Binder mutations along a helical face of ribosomal protein bL17

The binder covered a mostly helical surface of the large ribosomal subunit protein bL17 from Pelobacter propionicus, where a patch of nonpolar side chains was bordered by charged ones, many of them basic. The binder itself was a 77-residue miniprotein that lay against this surface with its second and third helices. All structures and outcomes here were computed, and none was measured in an experiment.

Target sequence: MRHLKSGRRLGRKTSHREAMFRNMVTSLFAHEKITTTDAKAKEIRSVAEKMITLGKRGDLHSTRIAAAFIREKSVVTKLFSTIAPRYKERAGGYTRIIKVGSRNGDAAPMSIIELVEEEFTPKASRA

Starting binder: DEQEEEIRRLQRELAALEAQIEREAPGNKDLKEFLAFKEEFMKTTGDKTSAIDTLMFLVLIAKGLLEMIREEARARQ

Computed backbone of the complex, before any changes:
């Protein structure tokens, strides 16, 4: 049992981490914001911005690459039809990370990562 | 160290998946676009932890592409 625990943990962590990573990226595009650890928010930010760049290309092969990772067709459709067109005139900066404190159980630093919408800044436009 | 070993393991897995896709679907356009995407994405990776997560992401895409190609091949038979 203890010997299996040591070797098993390494192999199982890889598979578990893969599933969690895919789920977080998929959720970000499905809901346009998620709460996760600060470290994970930084990692999926890079992935999310590259996926949006892929969606801006909009060709069949780009769609199939996205579909190979995002298991939900509706989320792929949303990425290519709704999310990516939003940033057509923008070269980057499609996401933001907002710190929201610590998780109760293990005090892990937590953040919200969300998609930046094409927005005016009402205070700036009025000033 | 363990991070470097994990990076090498993921690189080997990715290369094997890419080779398998090319073998099963020579000249596949999805693979070509994936390779361009991989090159772009790898340029923005800075540290070993980021490299591991980047490679894991790319491996997951490549696995999905291979599955899609195999499904399409079976549908033609």
């Amino acid at each position: 049992m203890r010997h299996l625990k040591s070797g098993r943990r390494l192999g199982r962590k890889t598979s578990h981490r893969e599933a969690m990573f895919r789920n977080m990226v998929t959720s970000l595009f499905a809901h346009e914001k998620i709460t996760t650890t600060d470290a994970k928010a930084k990692e999926i930010r890079s992935v999310a911005e590259k996926m949006i760049t892929l969606g801006k290309r909009g060709d069949l092969h780009s769609t199939r690459i996205a579909a190979a990772f995002i298991r939900e067709k509706s989320v792929v459709t949303k990425l290519f039809s709704t999310i990516a067109p939003r940033y057509k005139e923008r070269a980057g900066g499609y996401t933001r990370i907002i710190k929201v404190g610590s998780r109760n159980g293990d005090a892990a630093p937590m953040s919200i990562i969300e998609l930046v919408e094409e927005e005016f800044t009402p205070k700036a436009s009025r000033a | 160290d363990e991070q470097e070993e994990e990076i090498r393991r993921l690189q080997r897995e990715l290369a094997a998946l890419e080779a398998q896709i090319e073998r099963e679907a020579p000249g596949n356009k999805d693979l070509k676009e994936f390779l361009a995407f991989k090159e772009e994405f790898m340029k923005t990776t800075g540290d070993k932890t980021s490299a591991i997560d980047t490679l894991m992401f790319l491996v997951l895409i490549a696995k999905g592409l291979l599955e899609m190609i195999r499904e399409e091949a079976r549908a033609r038979q």

Each variant was made from, and compared with, the best design up to that point, called the reference. At first this was the starting binder.

The first variant was A16R, at a helix 1 position where alanine had no consistent contact with bL17. The prediction hardly moved, and the mutation was not kept. Arginine did not engage the target either, which probably explains the indifference, although some contacts shifted elsewhere.

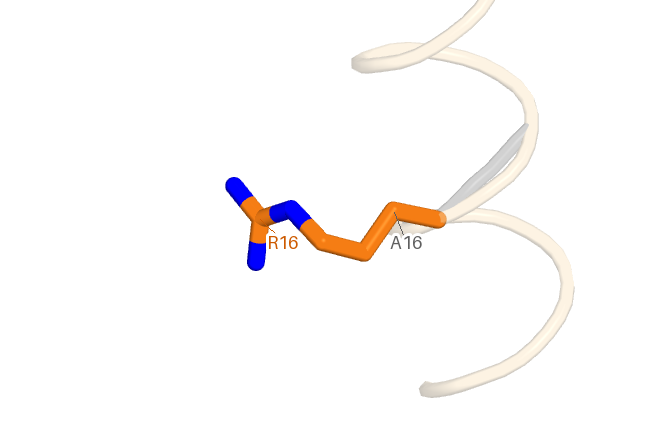
A16R, with the old side chain in gray and the new one in orange; target residues, blue in the close-ups, were too distant to be drawn here. In every panel, a dashed line is a polar contact in that particular model; the text goes by what most predictions agree on, which may be fewer bonds.

E33Q+F34Y altered two neighbors on helix 2. Binder E33 had formed a salt bridge with target R57 and rested against H61 and I65, close to the like-charged D59, while binder F34 only grazed I65. The pair came out level with the reference and was set aside. Q33 retained just the contact with target H61, and Y34 still grazed I65. Losing an attraction and a repulsion together may have cancelled out.

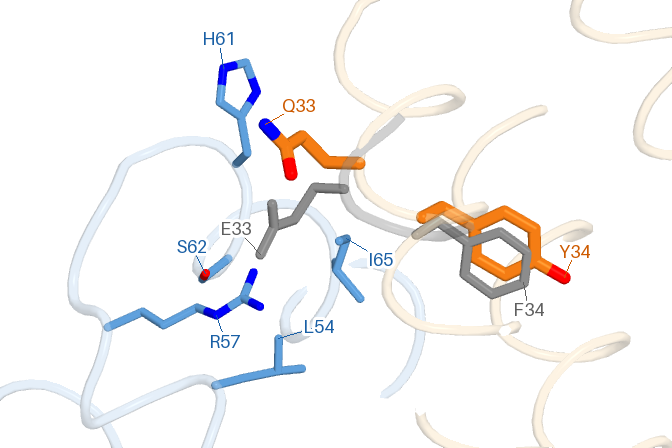
E33Q+F34Y beside target L54, R57, H61, S62 and I65.

In T44D+E72Y, the threonine had leaned on target K50 from helix 2, and the glutamate had paired with target R64 from helix 3. The modelled interaction got far weaker, so neither was kept. The binder could no longer be placed reliably, leaving no new contacts to interpret. Losing the R64 salt bridge may have mattered, but the two mutations cannot be separated.

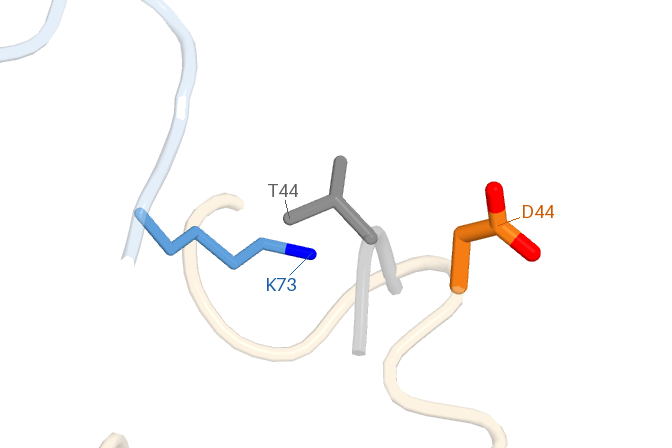
T44D, shown with target K73.

L60K replaced a helix 3 leucine that had sat against target E18 and F69. This variant fell far behind in the prediction and was dropped. The binder took up a different pose, with its lysine merely brushing target F80. Most likely, burying a charge beside the F69 ring was too costly for the original arrangement to hold.

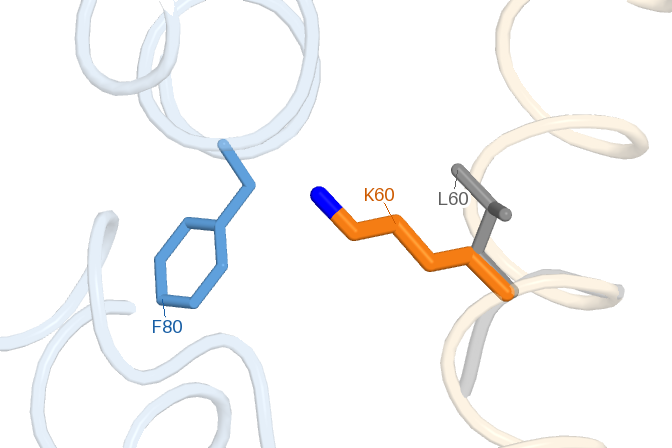
L60K, shown with target F80.

One helical turn away, M56R changed a methionine that had touched target R17, E18 and F21. It was predicted to destabilize the complex greatly, and methionine stayed. The arginine found no lasting partner, and binder E33 lost its salt bridge to target R57 as helix 2 contacts rearranged. A long, positive side chain plausibly suffered from being next to target R17, even with E18 nearby.

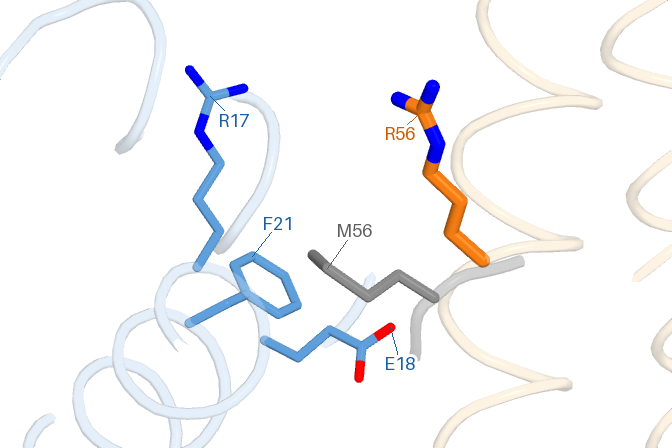
M56R next to target R17, E18 and F21.

F41I+F57M exchanged two aromatic residues. From helix 2, F41 had contacted target V47 and K50; from helix 3, F57 had contacted target F21, V47, M51 and F69. The modelled interaction got stronger, and this became the reference. I41 touched only K50, whereas M57 kept V47, M51 and F69 and traded F21 for K50. Binder T54 also settled against K50. Slimmer side chains may have let the helices seat better on the nonpolar patch, though neither mutation can be credited alone.

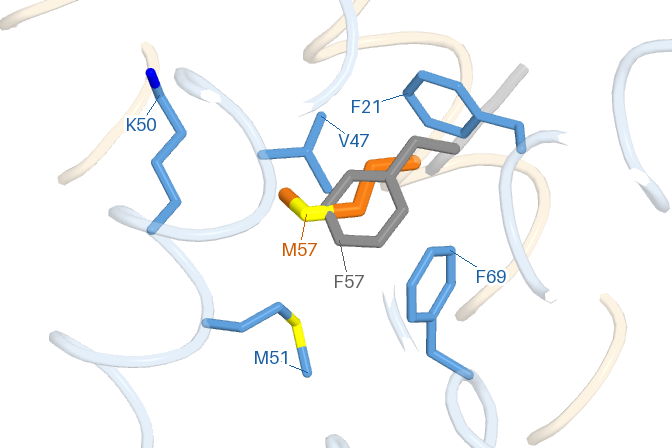
F57M among target F21, V47, K50, M51 and F69.

E33A+I41A then trimmed helix 2, where E33 still lay among target R57, D59, H61 and I65, and I41 rested on target K50. The variant came out ahead in the prediction, and both alanines were carried forward. A33 touched H61 and A41 still reached K50. The repulsion from D59 was gone, along with the R57 salt bridge, but the earlier glutamine variant had removed that charge without benefit. Reduced bulk at one or both positions therefore seems the likelier explanation.

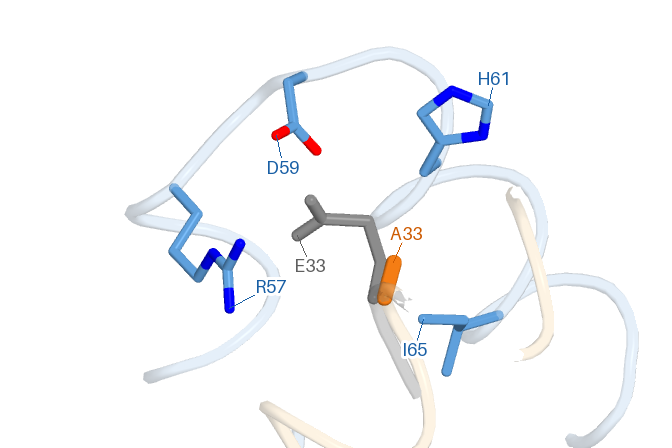
E33A with target R57, D59, H61 and I65.

M56A cut back the methionine lying across target R17, E18 and F21. Predicted binding was essentially unchanged, so the reference stood. Alanine made no persistent contact, while a salt bridge appeared between binder E40 and target R57. Apparently the methionine's contacts were dispensable, which suggests that the trouble with M56R came from what arginine introduced.

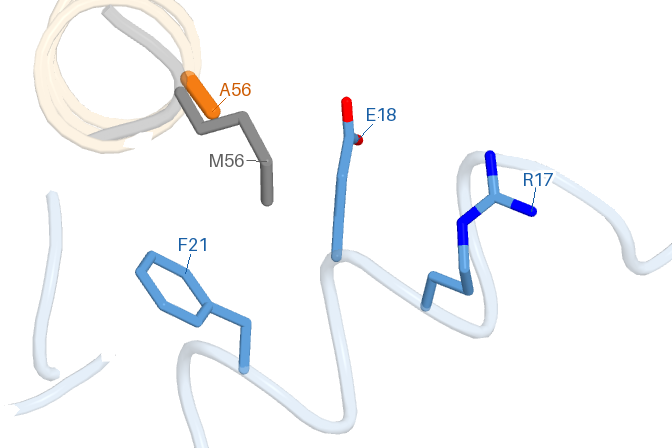
M56A facing target R17, E18 and F21.

K29P+F37I involved two helix 2 residues, a lysine that skimmed target H61 and a phenylalanine set against target K50 and L54. The modelled interaction got neither stronger nor weaker, and the pair was not retained. P29 rested on H61, and I37 contacted target L54, R57 and I65. Elsewhere, binder E6 gained a salt bridge to target R17 while binder E67 lost one to target R71. Position 37 seemed able to cover L54 with either nonpolar shape.

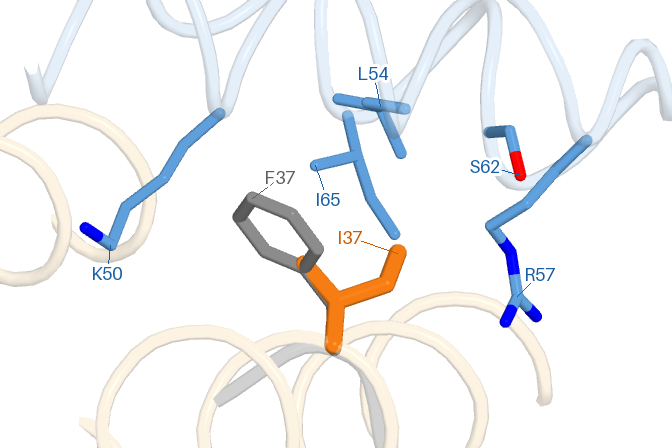
F37I near target K50, L54, R57, S62 and I65.

On helix 3, M56L+L60I replaced the methionine on target R17, E18 and F21 and the leucine on target E18 and F69. The result was a predicted tie, leaving the reference in place. Both new residues preserved those contacts, and I60 also reached F21. Set beside L60K, this suggests that nonpolar character mattered more at position 60 than exact branching.

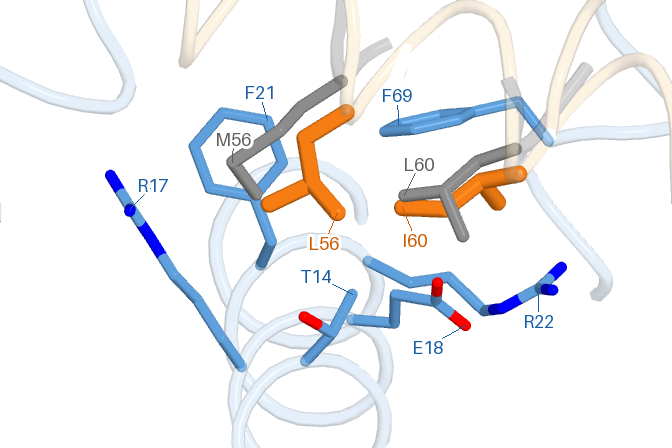
M56L+L60I with target T14, R17, E18, F21, R22 and F69.

Next was D30Y+M56W. On helix 2, D30 had hydrogen-bonded to target H61 and formed a salt bridge with R64, while binder M56 had its usual contacts with R17, E18 and F21. Together the mutations were predicted to destabilize the complex severely, and they were discarded. Y30 still touched both partners and hydrogen-bonded to R64, but the salt bridge and the H61 hydrogen bond were gone. W56 lay on target K13, R17 and F21. Binder F34 and M68 also came away from target I65 and R64, respectively. The lost charge pair, crowding by the large rings, or both could have been responsible.

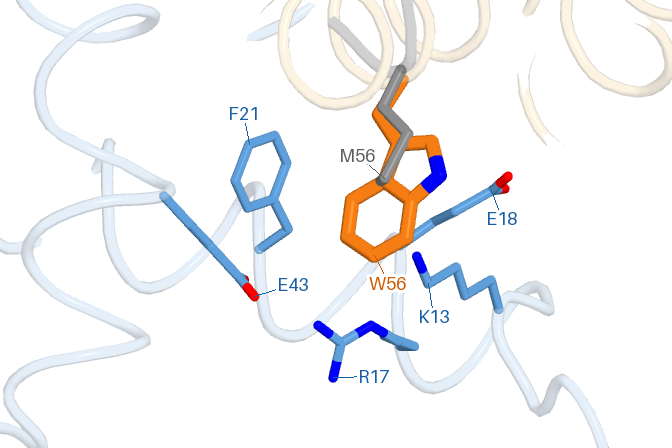
M56W with target K13, R17, E18, F21 and E43.

D53N+M56D moved a negative charge along helix 3. D53 had pressed against the similarly charged target E43, and M56 against target R17, E18 and F21. This variant finished about even in the prediction and was not adopted. N53 hydrogen-bonded to R17 and touched F21 and E43. D56 formed a salt bridge with R17 but sat near E18, so one repulsion may simply have replaced another.

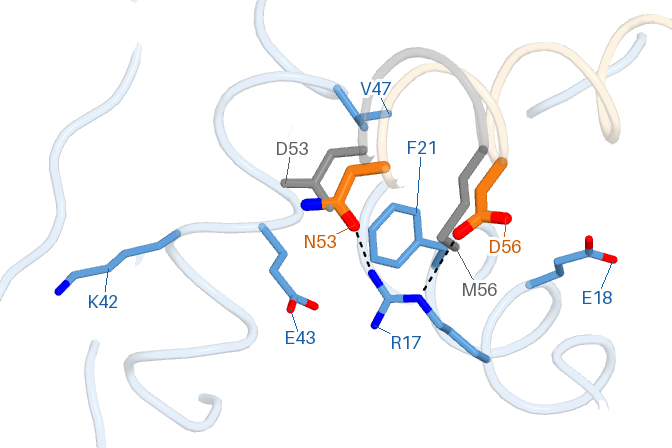
D53N+M56D beside target R17, E18, F21, K42, E43 and V47.

A41Y+M57F changed the alanine touching target K50 and the methionine touching target V47, K50, M51 and F69. It came out behind in the prediction, and the reference was kept. Y41 contacted target K50 and T53, and F57 held on to V47, M51 and F69, but binder positions 57 and 54 both lost K50. This mirrored F41I+F57M and supports the inference that rings at one or both positions hindered seating around K50.

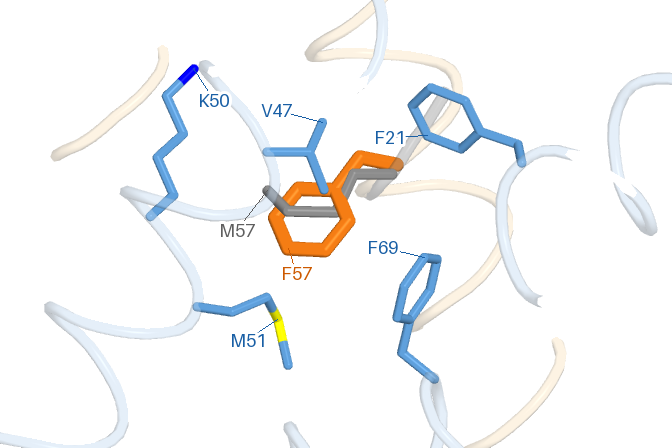
M57F among target F21, V47, K50, M51 and F69.

D53A, on its own, replaced the aspartate lying against target E43. The modelled interaction got slightly stronger, making this the new reference. Alanine touched both E43 and target F21, probably relieving the repulsion while offering a methyl group to the ring. Asparagine had also removed this charge, but any benefit then may have been masked by the accompanying M56D.

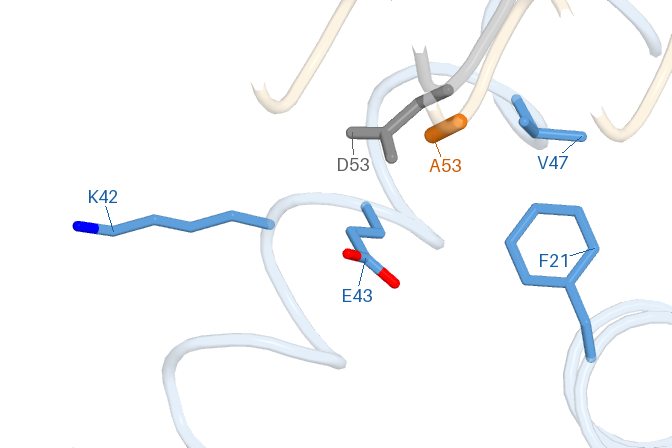
D53A with target F21, K42, E43 and V47.

In T44Q+M57L, the threonine had been hydrogen-bonded to target K50, and the methionine had contacted V47, K50, M51 and F69. The prediction showed no clear difference, and neither mutation was taken up. Q44 scarcely reached K50, and L57 kept V47, M51 and F69 while losing K50. Binder L60 gained contact with target F21. Leucine thus seemed an adequate filler for the patch, and direct contact from position 57 to K50 did not appear essential.

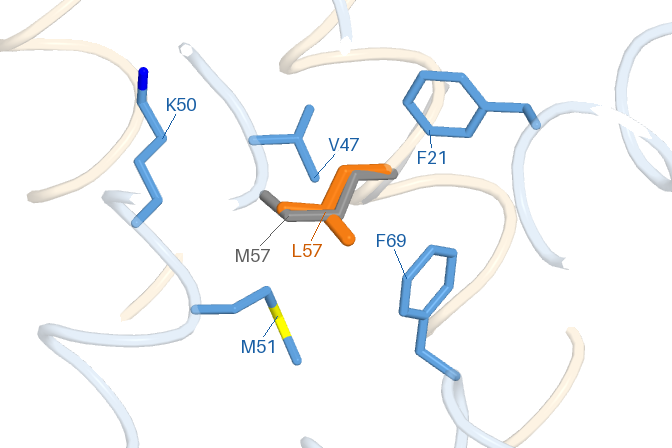
M57L among target F21, V47, K50, M51 and F69.

The best design overall carried E33A+F41A+D53A+F57M relative to the start. It came out far ahead of the starting binder in the prediction, with a confidently modelled interface.

Final binder: DEQEEEIRRLQRELAALEAQIEREAPGNKDLKAFLAFKEEAMKTTGDKTSAIATLMMLVLIAKGLLEMIREEARARQ

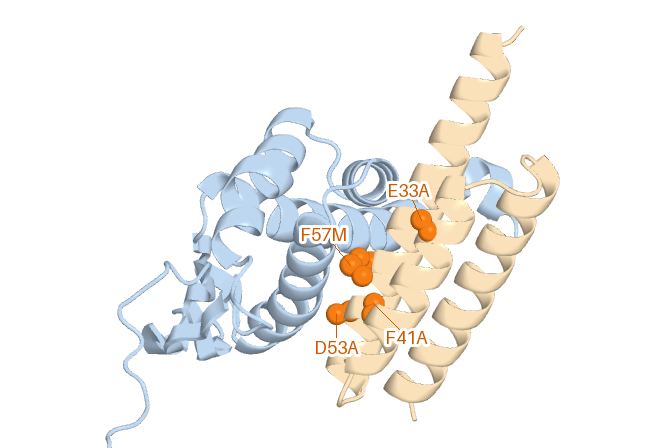
The whole final complex, with the target in pale blue, the binder in pale orange and the side chains that differ from the start as orange spheres.

For this surface, the predictions favored an aliphatic core on binder helix 3: methionine or leucine at 57 against target V47, M51 and F69, and leucine or isoleucine at 60 beside F69. Binder F34, F37, I61, L65 and M68 extended the nonpolar cover across target L54, I65 and A68, although the last three were never varied. Small side chains were favored around that core, with alanine at 33 and 41, introduced together, and by a slight margin at 53, next to the acidic target E43.

At the rim, the best model paired binder D30 and E72 with target R64, binder K63 with target E18, binder E6 with target R17 and binder E67 with target R71. Binder T44, S50 and T54 supplied hydrogen bonds around target S46 and K50. None of these polar contacts was tested in isolation. Position 56 was permissive, accepting methionine, alanine and, in paired mutations, leucine or aspartate. The predictions argued most clearly against arginine at 56 and lysine at 60. They also disfavored aromatic rings at 41 and 57 together, as well as the combinations D30Y+M56W and T44D+E72Y, each of which removed an acidic partner of target R64.